The target is Mediator of RNA polymerase II transcription subunit 20 (mdt-20) from Caenorhabditis briggsae.

Target sequence: MGVSWVFEAEQTAKSVERILEGIGAELMGQFQVDVIPYNPATPSTDYATNIVMHHSKCPQSTFSICPKTDFRVSPKAVCDRGFDLILGKLAGGLVIDNAGKIEINGNEYNIHSDWTVRVGTATQGTTVKGVVVEVEYDPTVIIVQCREMMAEFIKQVFNKYHETQPEIFKITEKPERYSTLDTMWQYLQIAAKLRKKT

Starting antibody Fv, numbered sequentially along each chain: VH: EVQLVQSGAEVKKPGATVKISCKVSGYTFTDYYMNWVQQAPGKGLEWMGWVDPEDGETDVAEKFQGRVTITADTSTDTAYMELSSLRSEDTAVYYCARDLYYWGSYFDYWGQGTTVTVSS VL: DIQMTQSPSSLSASVGDRVTITCKASQSISSYVDWYQQKPGKAPKLLIYAASSLQSGVPSRFSGSGSGTDFTFTISSLQPEDIATYYCQQSYSTPYTFGGGTKVEIK

Here is the predicted structure of the unmutated complex.
């Protein structure tokens, strides 16, 4: 998995897909991301909401984040799919919040083998909340090697969105390898904002 | 210690504009949404809208669309609510209230309130 | 828009009484209900968030319960300093909406 830049699009999913098709992108299939809040079962200020996420490109993984205001201090983990069963059995611990769940469903495209673009519609229950685009550059896991090129790609393809880099791209004073958990952080931030929109 | 300090009381005539400030301290301004809430005399609370200080994005309740502008100035850690074309029914106390950035949307800290009186 | 129907609109009770206030949402909102206390001339103060979670520094005589559409706020033993107006608020989706309030007085 490469480095991803995830953003909310103002256009409809169909409009974004037409742009991709117009530049020769190849449809590769469907993708899904879900963002599922688990809340404390008992009244307490000692417990925090745990956000459990899945990405269809990582079918054997469950991603768990207890979000703080800063990515670096937010407790986070990657678990296997059995983690969901364990959460369901924790009496008095955490309770799934299905009403707060955000699901992102859509299509995946490839451009020149190096670029993968995922275009999805975000929903909460039956309500459409927005359109989410993930641009992945496959050949590297090092942000500084590709972030400027990714910005130029987004500018050339969409003529928009390239001006606001993901938070994760700005914390590179000490280089770190990019992981799928960094992608899921971006999905979490976008889902959290989409939930606050009317 | 988290504090939200609002600007002082205002008296306005119908048709005027009012701009209320909410200066924060004790936390990182860009880490939380800022909301505005109206309370008319002897009435309940009514949500007006929010701003995300990180990027300036806002949402405004339908009742106030076209008359309310909500902004944030990260250089001074101050949020603003501007209400134009004032009417007598806009006579109220106006509160700023801090909201969680991620999951959850409860107002854990409030400003002291700013009384706006609209009279002819 | 999600309507929050709060009852009663006012009540009088004696010191030591159990006080119960209810809110009903016009649609399911899971546990996205918060409860605020407002004393005359003061800003609202958060007491309960996420239907049942007690805010830090709030006395344990305050509690909340419910999920879906029906929510309850309880003061287990009313104290003189609890004279205030209490509001529920849904935080499920914007526009955030408040109940009409319950004015609590001491007999």
């Amino acid at each position: 998995m490469g480095v991803s830049w995830v953003f909310e699009a103002e256009q409809t999913a169909k409009s974004v897909e037409r742009i991709l098709e117009g530049i020769g992108a190849e449809l590769m299939g469907q993708f899904q991301v879900d963002v599922i809040p688990y809340n404390p079962a008992t009244p307490s200020t000692d417990y925090a909401t745990n956000i459990v996420m899945h990405h269809s490109k990582c079918p054997q993984s469950t991603f768990s984040i207890c979000p703080k205001t800063d990515f670096r201090v937010s407790p986070k983990a990657v678990c296997d799919r059995g983690f969901d069963l364990i959460l369901g059995k924790l009496a008095g611990g955490l309770v799934i919040d299905n009403a707060g769940k955000i699901e992102i469903n859509g299509n995946e495209y490839n451009i020149h083998s190096d670029w993968t673009v995922r275009v999805g519609t975000a929903t909460q229950g039956t309500t459409v909340k927005g359109v989410v685009v993930e641009v992945e550059y496959d050949p590297t896991v090092i942000i500084v090697q590709c972030r400027e090129m990714m910005a130029e790609f987004i500018k050339q393809v969409f003529n928009k969105y390239h001006e606001t880099q993901p938070e994760i791209f700005k914390i590179t004073e000490k280089p770190e390898r990019y992981s799928t958990l960094d992608t899921m952080w971006q999905y979490l931030q976008i889902a959290a904002k989409l939930r606050k929109k009317t | 210690e988290v504090q939200l300090v609002q600007s002082g009381a205002e008296v306005k005539k119908p048709g005027a504009t009012v701009k209320i400030s909410c200066k924060v301290s004790g936390y990182t301004f860009t880490d939380y949404y800022m909301n505005w809430v109206q309370q008319a005399p002897g009435k309940g609370l009514e949500w007006m809208g929010w701003v995300d200080p990180e990027d300036g994005e806002t949402d405004v309740a339908e009742k106030f669309q076209g008359r309310v502008t909500i902004t944030a100035d990260t250089s001074t850690d101050t949020a603003y609510m501007e209400l134009s074309s004032l009417r007598s029914e806009d006579t109220a106390v106006y509160y700023c209230a801090r909201d969680l950035y991620y999951w959850g949307s409860y107002f854990d800290y409030w400003g002291q309130g700013t009384t706006v009186t609209v009279s002819s | 828009d999600i309507q929050m129907t709060q009852s009663p609109s006012s009540l009088s009770a004696s010191v030591g009484d159990r006080v119960t206030i209810t809110c009903k949402a016009s649609q399911s909102i899971s546990s996205y209900v918060d409860w605020y206390q407002q004393k005359p001339g003061k800003a609202p103060k958060l007491l309960i968030y996420a239907a049942s979670s007690l805010q830090s520094g709030v006395p344990s005589r305050f509690s909340g319960s419910g999920s879906g559409t029906d929510f309850t706020f309880t003061i287990s033993s009313l104290q003189p300093e609890d004279i205030a107006t209490y509001y529920c608020q849904q935080s499920y989706s914007t526009p955030y909406t408040f109940g009409g309030g319950t004015k609590v007085e001491i007999k």

All structures and effects described here are predictions from a structural model, and none has been verified by measurement.

The first variant combines H:R98T and H:L100E in CDR-H3 (H: and L: mark the antibody's heavy and light chains, and target residues have no prefix). Predicted binding is reduced. In the starting design, H:R98 has no steady target contact and H:L100 hydrogen-bonds through its backbone to K196. The variant cannot be placed reliably on the target, so the contacts cannot show which change is responsible. The starting design remains the baseline.

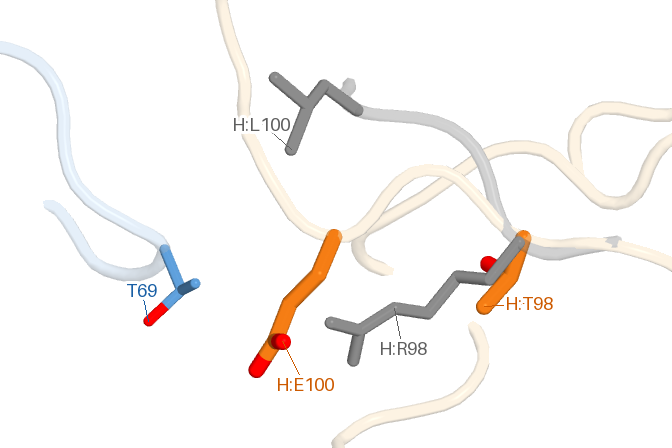
H:L100E and H:R98T are shown with target T69, the old binder laid onto the new pose, with old side chains gray, new ones orange and target residues blue. Each close-up shows one of several predicted models, with close polar atoms joined by dashes; some don't hold up in repeat predictions, and the text doesn't count them.

Pairing H:R98T with L:S93D in CDR-L3 leaves predicted binding essentially unchanged. Neither original residue has a steady partner, and the new aspartate only grazes K197, without forming a salt bridge. Elsewhere, H:D31 lets go of T69 and H:L100 loses its backbone hydrogen bond to K196, at little apparent net cost. The variant is not kept.

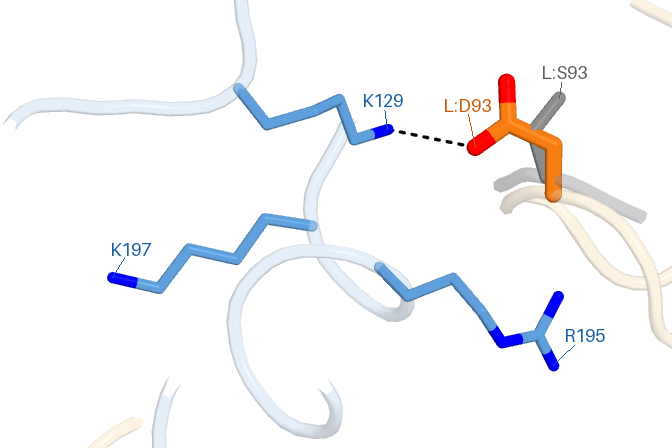
L:S93D is shown with target K129, R195 and K197.

H:R98T together with H:Y101D, also in CDR-H3, is expected to enhance affinity slightly. The tyrosine brushes A192, K193 and K196, and the aspartate is similarly marginal against T49 and K196, while H:T98 has no steady contact. The benefit may be indirect: further along the loop, the backbones of H:W103 and H:G104 gain hydrogen bonds to R195 and K196, respectively. Against this, H:D31 leaves T69 and approaches the like-charged E167, and H:W50 loses its hydrogen bond to the K196 backbone. Both changes enter the baseline.

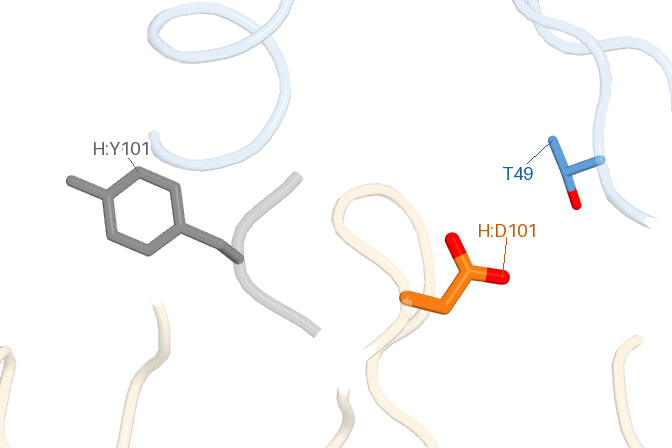
H:Y101D is shown with target T49, the old binder laid onto the new pose.

The next variant makes H:N35H in CDR-H1 and restores the tyrosine with H:D101Y. The modelled interaction gets weaker. Position H:35 has no steady contact with either side chain, while the tyrosine now rests against P67 and K68. H:E54 gains a salt bridge to K170, but the H:W103 backbone loses its hydrogen bond to R195 and L:Y32 lifts off G100. These losses may outweigh the gains, though the effects of the two changes cannot be separated. The baseline stands.

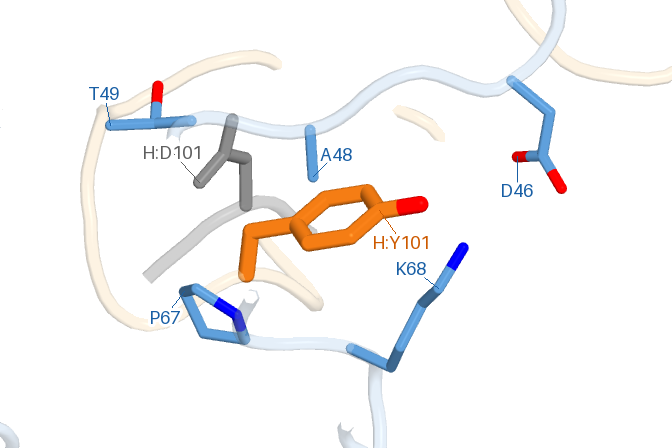
H:D101Y is shown with target D46, A48, T49, P67 and K68.

For H:Y32S and H:Y33D in CDR-H1, H:D101E and H:Y102W in CDR-H3, and L:Y92T in CDR-L3, the combined predicted effect is negative. In the baseline, H:Y32 lies against T69 and H:Y33 against K193 and K196. H:Y102 contacts W185 and hydrogen-bonds to Q189 and the T69 backbone. Small polar residues cannot supply the broad surface of the CDR-H1 rings, and tryptophan lacks tyrosine's hydroxyl. Either could matter, but the variant has no dependable pose from which to judge, and none of its changes is kept.

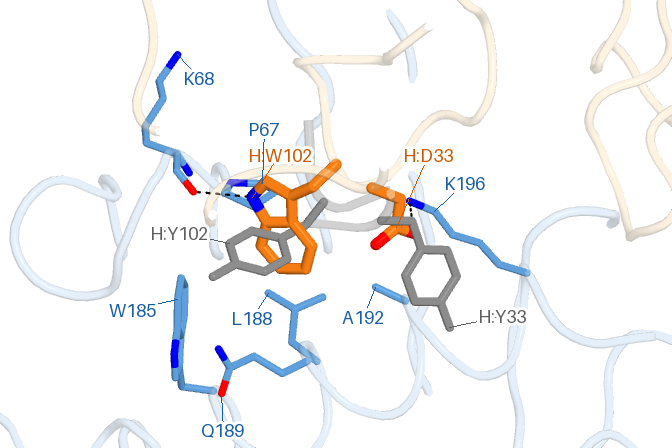
H:Y102W and H:Y33D are shown with target P67, K68, W185, L188, Q189, A192 and K196.

Another variant joins H:V51I, H:D52N, H:E54N and H:D55S in CDR-H2 with H:D101Y. Predicted binding is improved. The salt bridges from H:D52 and H:E54 to K193 disappear, and the antibody shifts on the target. H:N52 now sits against T69 and H:N54 skims T69 and D70, while H:I51 and H:S55 have no steady partners. H:D31 exchanges its unfavorable neighbor E167 for a salt bridge with K68, and the H:T30 backbone hydrogen-bonds to T69.

A plausible reading is that a less acidic CDR-H2 can settle beside the target loop that carries D70. The restored H:Y101 makes only glancing contact with T49, and no single change can be given the credit. All five pass into the baseline.

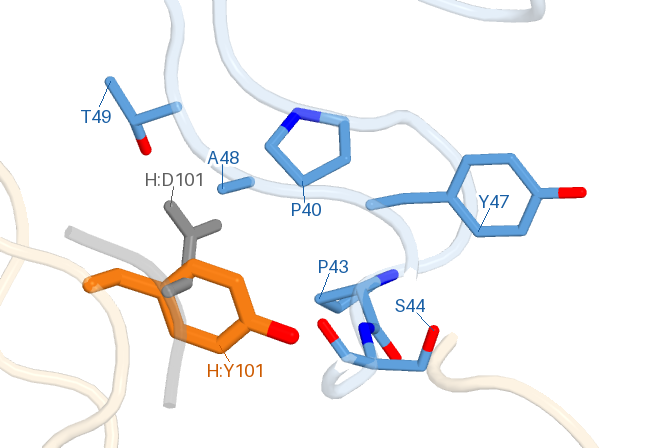
H:D101Y is shown with target P40, P43, S44, Y47, A48 and T49, the old binder laid onto the new pose.

H:W103K in CDR-H3, with the framework change L:Y49L, is expected to reduce affinity greatly. The tryptophan occupies a largely nonpolar site formed by V35, P37, I51, I102, A191, A192 and R195, and hydrogen-bonds to the G100 backbone. L:Y49 lies against P43 and hydrogen-bonds to the backbone of P40 and A41. A flexible, charged lysine is probably a poor substitute for an indole ring in such a site, and the leucine side chain cannot form hydrogen bonds. No reliable binding mode emerges, and the pair is discarded.

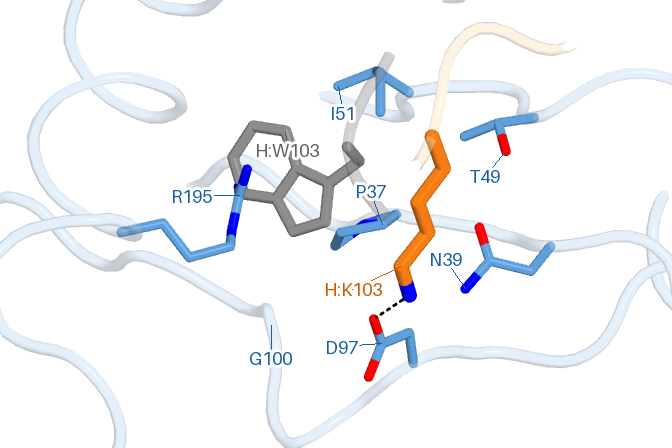
H:W103K is shown with target P37, N39, T49, I51, D97, G100 and R195.

With H:N52D and H:N54R in CDR-H2, the modelled interaction weakens. The aspartate recovers its salt bridge to K193, and the arginine forms one with E167, although it also lies near the positive K170 and K193. The pose shifts, separating H:T30 from T69 and moving H:D31 from K68 back toward E167. The new ion pairs apparently do not repay the repulsions and the lost loop contacts, so the baseline keeps its asparagines.

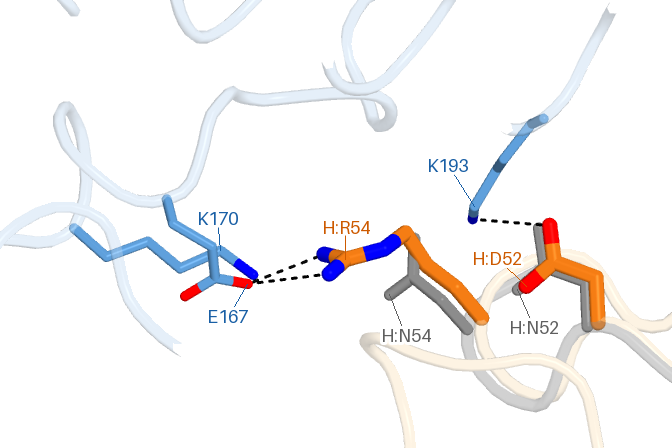
H:N54R and H:N52D are shown with target E167, K170 and K193, the old binder laid onto the new pose.

In CDR-L3, L:T94D and L:Y96W together have a positive predicted effect. Both original residues only brush K196. The larger tryptophan ring now rests against that lysine, whose long aliphatic stem and positive tip both suit an aromatic face. The aspartate remains at the edge of contact and forms no salt bridge, though its charge may complement K196 from a distance. Both changes join the baseline.

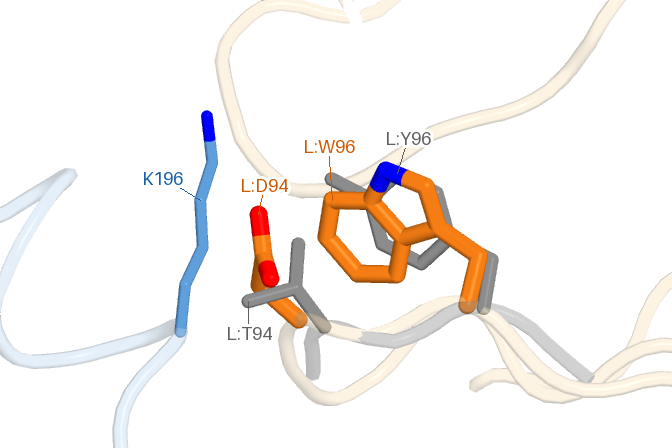
L:T94D and L:Y96W are shown with target K196.

The single change L:Y32H in CDR-L1 sharply reduces predicted binding. The tyrosine hydrogen-bonds to D97 while lying against R195, and with histidine the complex has no trustworthy pose. The shorter side chain probably cannot reach the aspartate and cover the arginine at once. Because the change is made alone, the loss can be assigned to this position, and L:Y32 stays.

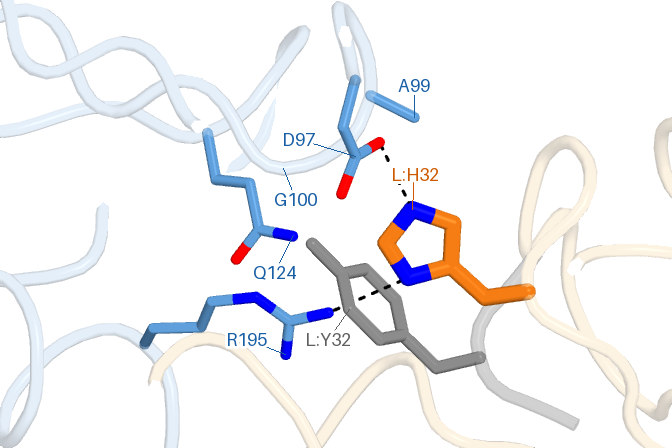
L:Y32H is shown with target D97, A99, G100, Q124 and R195.

When L:D94T restores the threonine, with L:W96 still in place, the modelled interaction gets much weaker. Where the aspartate hardly meets K196, the threonine forms a backbone-to-backbone hydrogen bond with it. However, H:Y109 loses T45, L:I2 loses T198, L:Y49 loses its hydrogen bond to P40, and H:E57 comes near the like-charged E167. The local contacts do not explain so large a drop. The aspartate may act through longer-range attraction or by orienting the antibody, and it is retained.

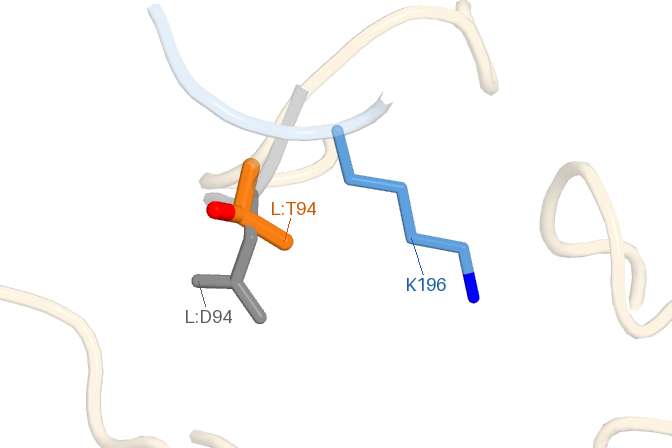
L:D94T is shown with target K196.

Combining H:Y106W in CDR-H3 with L:D94T is expected to reduce affinity. The tryptophan preserves the tyrosine's contact with P43 and extends to N39. The threonine again bonds to K196 through the backbone, and the contacts of H:Y109 with T45 and L:I2 with T198 again disappear. The decline is smaller than with L:D94T alone, suggesting that the larger ring partly compensates, but the baseline is unaltered.

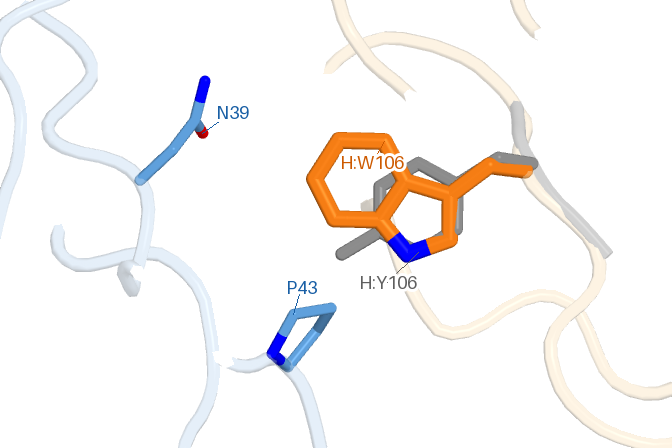
H:Y106W is shown with target N39 and P43.

For H:N52D in CDR-H2 with H:Y101P and H:S105D in CDR-H3, the predicted effect is strongly negative. In the current baseline, H:N52 contacts T69 and H:S105 has no steady partner. H:Y101 lies against N39 and T49 and hydrogen-bonds to N39 and D97. Proline removes the aromatic ring and hydroxyl and constrains the backbone, while H:D52 returns charge to CDR-H2. Both are plausible causes, but the variant's placement is too uncertain to decide, and it is set aside.

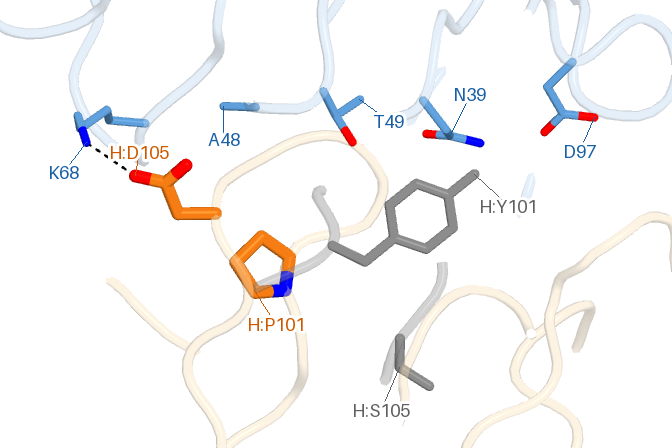
H:Y101P and H:S105D are shown with target N39, A48, T49, K68 and D97.

With H:L100R and H:S105D in CDR-H3, predicted binding is about the same. The leucine's contact with S44 gives way to arginine hydrogen bonds to the backbone of S44 and T45, and the aspartate forms a salt bridge with K196. Meanwhile, H:Y101 moves from N39 and T49 to P40 and P43, giving up its hydrogen bond to N39. Gains and losses seem to cancel, and neither change is adopted.

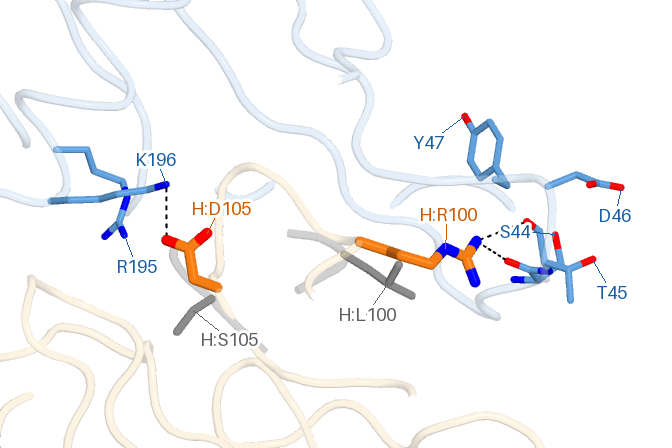
H:L100R and H:S105D are shown with target S44, T45, D46, Y47, R195 and K196.

The best design overall carries H:V51I, H:D52N, H:E54N, H:D55S, H:R98T, L:T94D and L:Y96W. Its predicted binding is greatly improved over the start, and its interface is modelled with moderate confidence.

Final sequence: VH: EVQLVQSGAEVKKPGATVKISCKVSGYTFTDYYMNWVQQAPGKGLEWMGWINPNSGETDVAEKFQGRVTITADTSTDTAYMELSSLRSEDTAVYYCATDLYYWGSYFDYWGQGTTVTVSS VL: DIQMTQSPSSLSASVGDRVTITCKASQSISSYVDWYQQKPGKAPKLLIYAASSLQSGVPSRFSGSGSGTDFTFTISSLQPEDIATYYCQQSYSDPWTFGGGTKVEIK

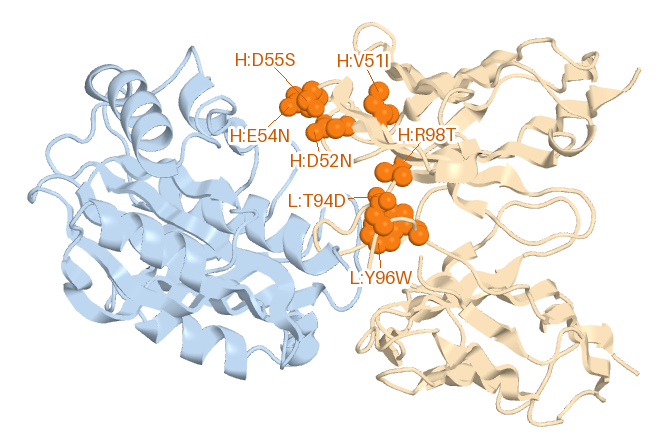
The whole final complex is shown with the target pale blue, the binder pale orange and the side chains that differ from the start as orange spheres.

The predictions favor an interface built on aromatic side chains. H:W103 fills the nonpolar site around V35, P37 and I51, with H:Y102 nearby against P67, L188 and A192. Tyrosines that combine packing with hydrogen bonding suit H:101, L:49 and especially L:32, which links D97 and R195. Near K196, the favored pairing is tryptophan at L:96 and aspartate at L:94, the latter important despite its faint contact. The target's K68 to D70 loop appears best met by an acidic H:D31 and neutral polar residues at H:52 and H:54.

The predictions discourage replacing the central aromatics with smaller or charged residues, returning charge to H:52 and H:54, and restoring threonine at L:94, although only the changes at L:32 and L:94 are examined alone. They also show no net reward for added salt bridges that come at the expense of contacts already in place.